Biochemist: What are the two sequences?

Structural biologist: The target is a DUF3892 domain-containing protein from Candidatus Saccharibacteria, possibly just one domain of it: MAVRIRAITKPEGDERYEAISHYWANDVRGILIPLERNWFIDWLDANGTYAFVSEDGDEARCDVKYNGHVRFLQTRADASRANNLLNLPRKRL

The starting binder is a nanobody, numbered sequentially along its chain: QVQLQESGGGLVQAGGSLKLSCTASGLAFSFSSMGWFRQIARKKREFVASISSYRGTTNYLDSVKGRFIISRDDAKNTLYLQMNSLKPEDTAVYYCAARPGFDPSSSPEDYDYWGQGTQVTVSS

Biochemist: Where does it sit?

Structural biologist: The site spans a helical stretch of the target from Trp39 to Asn47, strand residues including Asp27 and Ile33 to Glu36, and loop residues such as Val3 and Val28. The nanobody reaches it with all three CDR loops. All structures and binding effects here come from computation rather than measurement.

Biochemist: What does S53Y do in the first round?

Structural biologist: The binder's Ser53, in CDR2, only grazes the target's Trp39 and Trp43. With tyrosine, the design ranks far lower and has no reliable pose. There may be too little room beside those tryptophans for another ring.

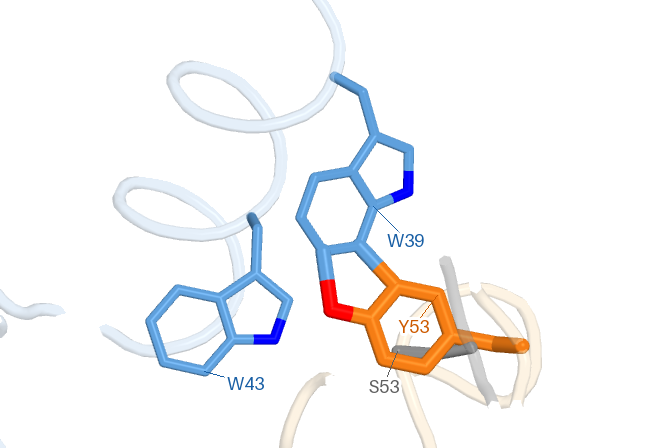
S53Y beside the target's Trp39 and Trp43, with the old side chain gray, the new one orange and target residues blue. Here and below, any dashes link polar atoms that lie close in one sampled model; the text follows the consensus of the predictions, so the two can differ.

Biochemist: And P100R, in CDR3?

Structural biologist: The binder's Pro100 has a backbone hydrogen bond to the target's Trp43. The replacement is predicted to improve binding and becomes the baseline. Arginine keeps that bond and adds no clear contact, so the contacts leave the gain unexplained.

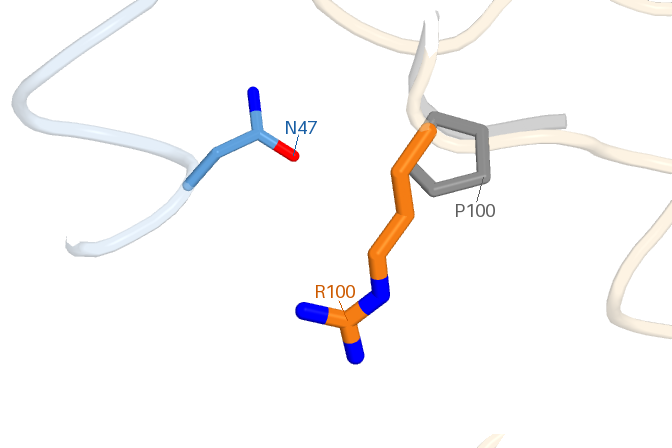
P100R, shown with the target's Asn47.

Biochemist: What about D110W?

Structural biologist: Asp110, further along the binder's CDR3, makes only glancing contact with the target's Val28. The tryptophan version ranks higher and is carried forward. Its broad ring rests against Val28, probably covering a nonpolar side chain that a short, charged aspartate suits poorly.

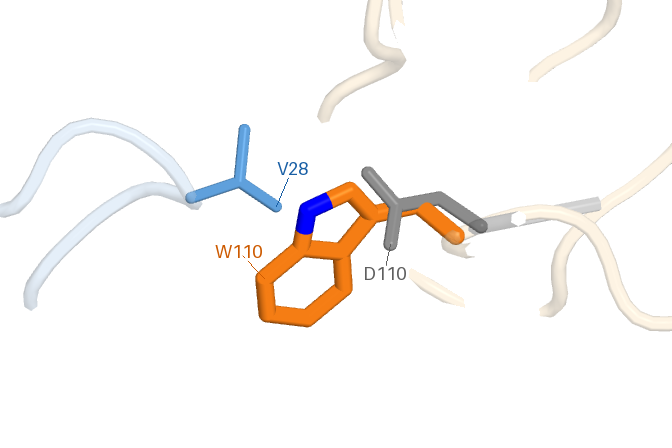
D110W next to the target's Val28.

Biochemist: How does R100Y fare?

Structural biologist: The binder's Arg100 has that backbone bond to the target's Trp43. Tyrosine comes out far behind in the prediction, with no dependable placement. A backbone bond needs no particular side chain, so the trouble may be fitting a bulky ring here.

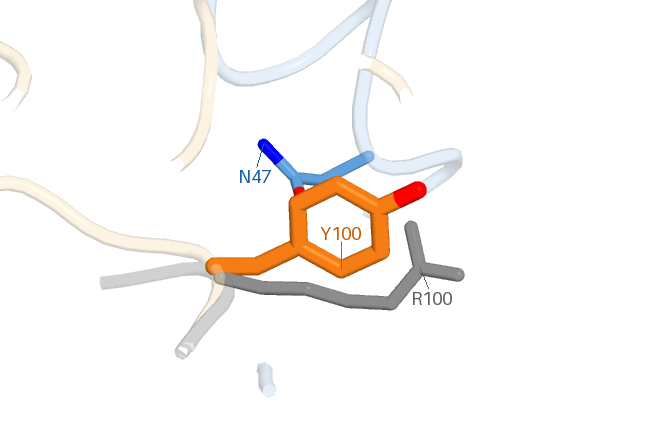
R100Y laid onto the earlier pose, with the target's Asn47.

Biochemist: What happens with F102Y+P104A?

Structural biologist: Both are in CDR3. Phe102 nestles among the target's Val3, Ile33, Leu35, Trp39 and Trp43, while Pro104 just brushes its Val28. The pair is computed to be favorable and joins the baseline.

Tyr102 keeps the hydrophobic contacts and adds a hydrogen bond to the backbone of the target's Asn26, and Ala104 still only brushes Val28. Elsewhere, the binder's Phe31 gains a backbone bond to the target's Asn47, while its Arg100 loses the one to Trp43. The tyrosine hydroxyl is a plausible source of the gain, but removing proline could also relax the loop, so neither replacement can take the credit alone.

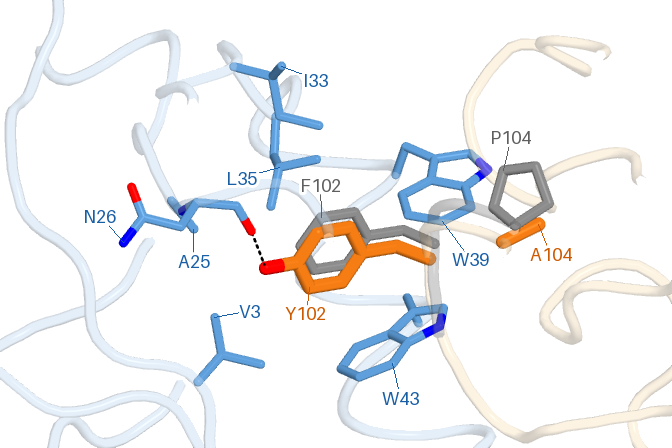
F102Y+P104A, with target residues including Val3, Asn26, Ile33, Leu35, Trp39 and Trp43.

Biochemist: And G101L, in the same loop?

Structural biologist: The binder's Gly101 lies at the edge of contact with the target's Trp43. Leucine ranks much worse. It reaches the target's Val28 and Trp43 only faintly, so it buries little, and the loop may depend on glycine's small size or backbone freedom.

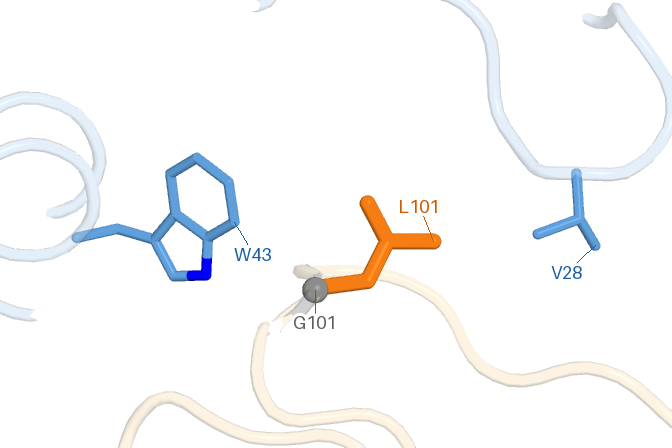
G101L near the target's Val28 and Trp43.

Biochemist: What does Y54T+S105Q do?

Structural biologist: Tyr54, in CDR2, lies against the target's Pro34, Leu35 and Trp39 and hydrogen-bonds to the backbone of Pro34 and Glu36. Ser105, in CDR3, sits against the target's Val28. The combination is predicted to impair binding severely, and no trustworthy pose emerges. Threonine is probably too short to do the tyrosine's job, though the longer glutamine could also be responsible.

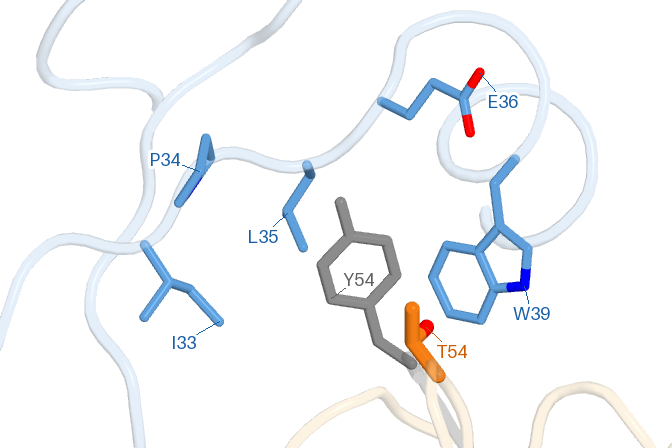
Y54T laid onto the earlier pose, with the target's Ile33 to Glu36 and Trp39.

Biochemist: How about R100G+D103Y?

Structural biologist: In the current baseline, the binder's Arg100 leans on the target's Asn47. Its Asp103 contacts the target's Asp27 and Val28 and hydrogen-bonds to the Val28 backbone, despite sharing a negative charge with Asp27. This pair ranks far lower, with no convincing pose. Glycine removes the arginine's packing and tyrosine puts a ring in place of a compact carboxylate, and either could be costly.

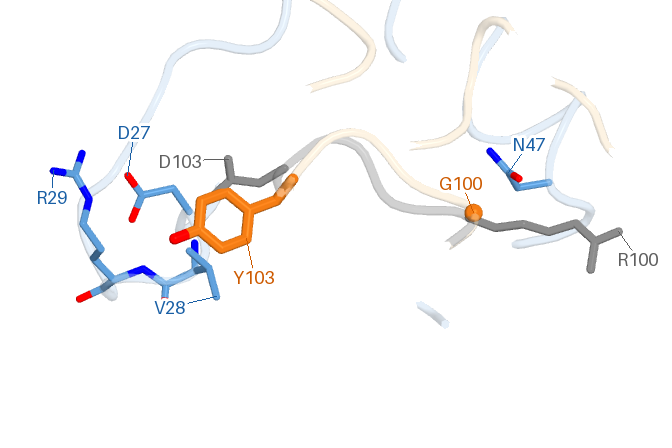
R100G+D103Y laid onto the earlier pose, with the target's Asp27, Val28, Arg29 and Asn47.

Biochemist: What does F31S do in CDR1?

Structural biologist: The binder's Phe31 covers Trp39, Asp42, Trp43 and Ala46 on the target's helix, with backbone hydrogen bonds to Trp43 and Asn47. Serine comes out behind in the prediction. The bond to Trp43 survives, but the packing and the bond to Asn47 disappear. That suggests the ring's coverage of the helix contributes, although the nanobody still finds a pose without it.

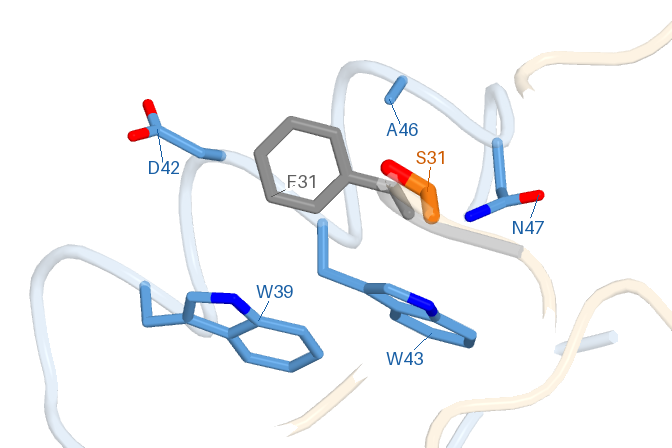
F31S facing the target's Trp39, Asp42, Trp43, Ala46 and Asn47.

Biochemist: And G101N?

Structural biologist: The binder's Gly101, again, scarcely meets the target's Trp43. Asparagine is computed to be strongly unfavorable, and the complex cannot be modelled with confidence. Since both a polar and a nonpolar side chain do badly here, space or backbone shape is a likelier constraint than polarity.

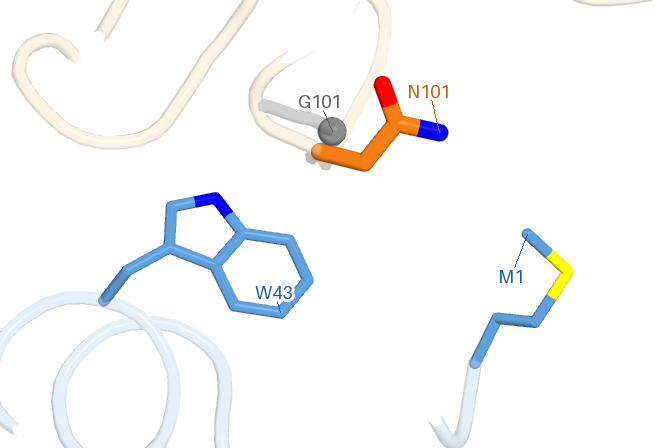
G101N laid onto the earlier pose, with the target's Met1 and Trp43.

Biochemist: What about S53N?

Structural biologist: The binder's Ser53 now sits snugly against the target's Trp39. With asparagine the design ranks much lower and lacks a reliable pose. Taken with the tyrosine result, this suggests that even modest growth crowds the spot.

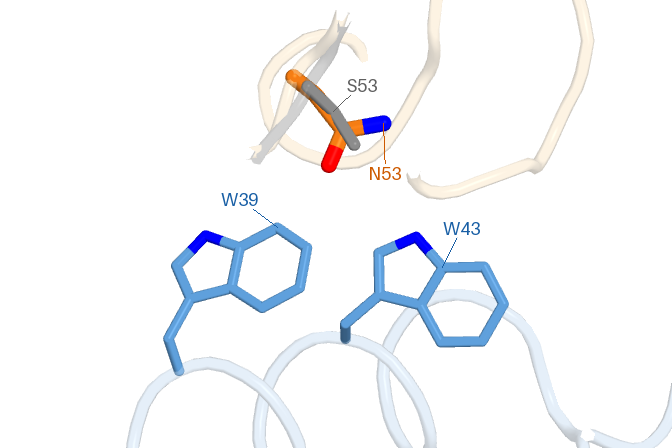
S53N beside the target's Trp39 and Trp43.

Biochemist: How does R100E turn out?

Structural biologist: It reverses the charge of the binder's Arg100, which rests on the target's Asn47. The variant ranks far worse, with its placement uncertain. The site already carries negative charge at Asp27 and Asp42, which might disfavor glutamate. But neutral tyrosine also does badly and proline is tolerated, so charge cannot be the whole explanation.

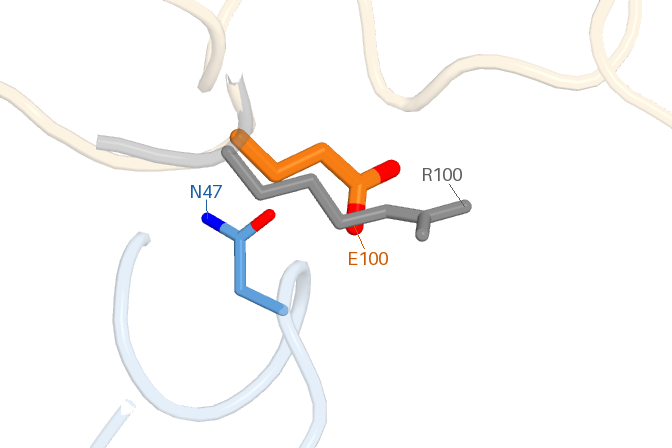
R100E laid onto the earlier pose, with the target's Asn47.

Biochemist: And D103L?

Structural biologist: The binder's Asp103 sits close to the like charge of the target's Asp27 and bonds to the Val28 backbone. Leucine is predicted to impair binding greatly, leaving no credible pose. It removes any repulsion, but its side chain cannot hydrogen-bond, and that loss may matter more.

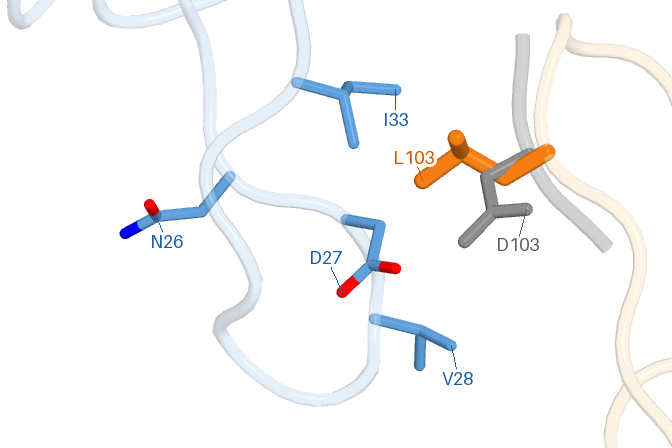
D103L among the target's Asn26, Asp27, Val28 and Ile33.

Biochemist: What does D103N do?

Structural biologist: It swaps the same aspartate, against the target's Asp27 and Val28, for an amide of nearly identical shape. This comes out far behind in the prediction, again without a settled pose. Size and polarity alone seem insufficient. The carboxylate may be a better acceptor for the backbone bond, or may help hold CDR3 in shape.

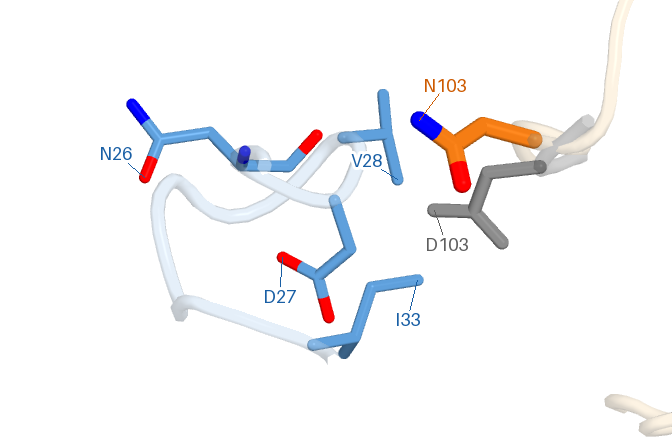
D103N laid onto the earlier pose, with the target's Asn26, Asp27, Val28 and Ile33.

Biochemist: What happens with A28V+Y102L?

Structural biologist: The binder's Ala28, in CDR1, touches the target's Ala46. Its Tyr102 fills the patch formed by the target's Val3, Ile33, Leu35, Trp39 and Trp43, and bonds to the Asn26 backbone. The pair is computed to be highly unfavorable, with no dependable pose. Leucine lacks both ring and hydroxyl, while valine might crowd the helix, and this round cannot separate the two.

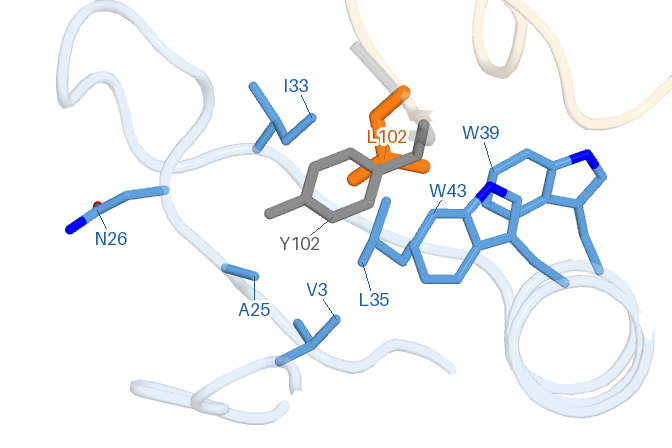
Y102L, with target residues including Val3, Asn26, Ile33, Leu35, Trp39 and Trp43.

Biochemist: And Y54N+D103E?

Structural biologist: The binder's Tyr54 lies across the target's Pro34, Leu35 and Trp39, bonding to the strand backbone, and its Asp103 meets the target's Asp27 and Val28. The design ranks far lower and cannot be placed reliably. Asparagine gives up the ring and its reach, while glutamate keeps the charge but pushes it further out. Either could account for the drop.

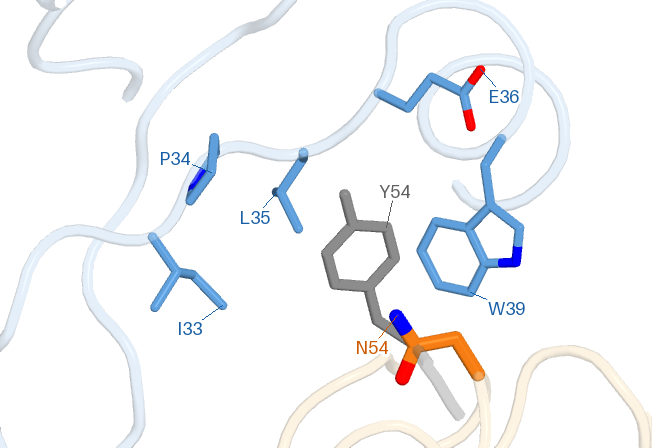
Y54N laid onto the earlier pose, with the target's Ile33 to Glu36 and Trp39.

Biochemist: Which design is best overall?

Structural biologist: The one carrying P100R+F102Y+P104A+D110W. It ranks far higher than the start, and its interface is predicted with confidence: QVQLQESGGGLVQAGGSLKLSCTASGLAFSFSSMGWFRQIARKKREFVASISSYRGTTNYLDSVKGRFIISRDDAKNTLYLQMNSLKPEDTAVYYCAARRGYDASSSPEWYDYWGQGTQVTVSS

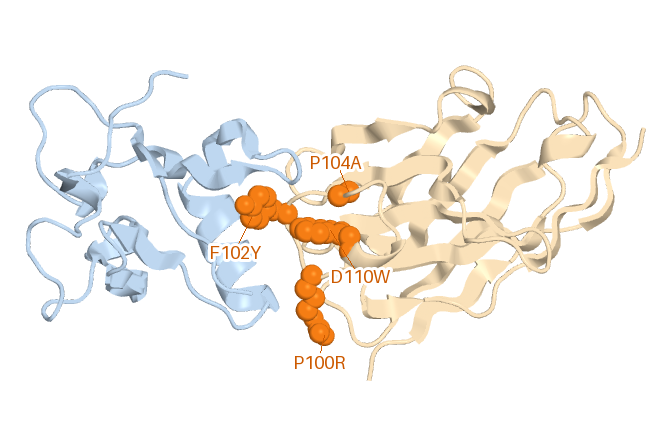
The final complex, with the target pale blue, the binder pale orange and the side chains that differ from the start as orange spheres.

Biochemist: So what does this target want from a binder?

Structural biologist: The predictions favor aromatic side chains over its nonpolar surface: the binder's Phe31 on the helix, Trp110 on the target's Val28, and Tyr102 in the hydrophobic patch by the target's Trp39 and Trp43. The binder's Tyr54 lies along the target's strand, and both tyrosines combine packing with hydrogen bonds to the target's backbone. The evidence for those two, and for Ala104, comes only from paired replacements.

Around the rings, the predictions favor a small serine at binder position 53, glycine at 101, arginine at 100 beside the target's Asn47, and aspartate at 103 against the Val28 backbone. They argue against enlarging 53 or 101, putting tyrosine or glutamate at 100, stripping the ring from 31, or neutralizing the binder's Asp103 merely because the target's Asp27 is nearby.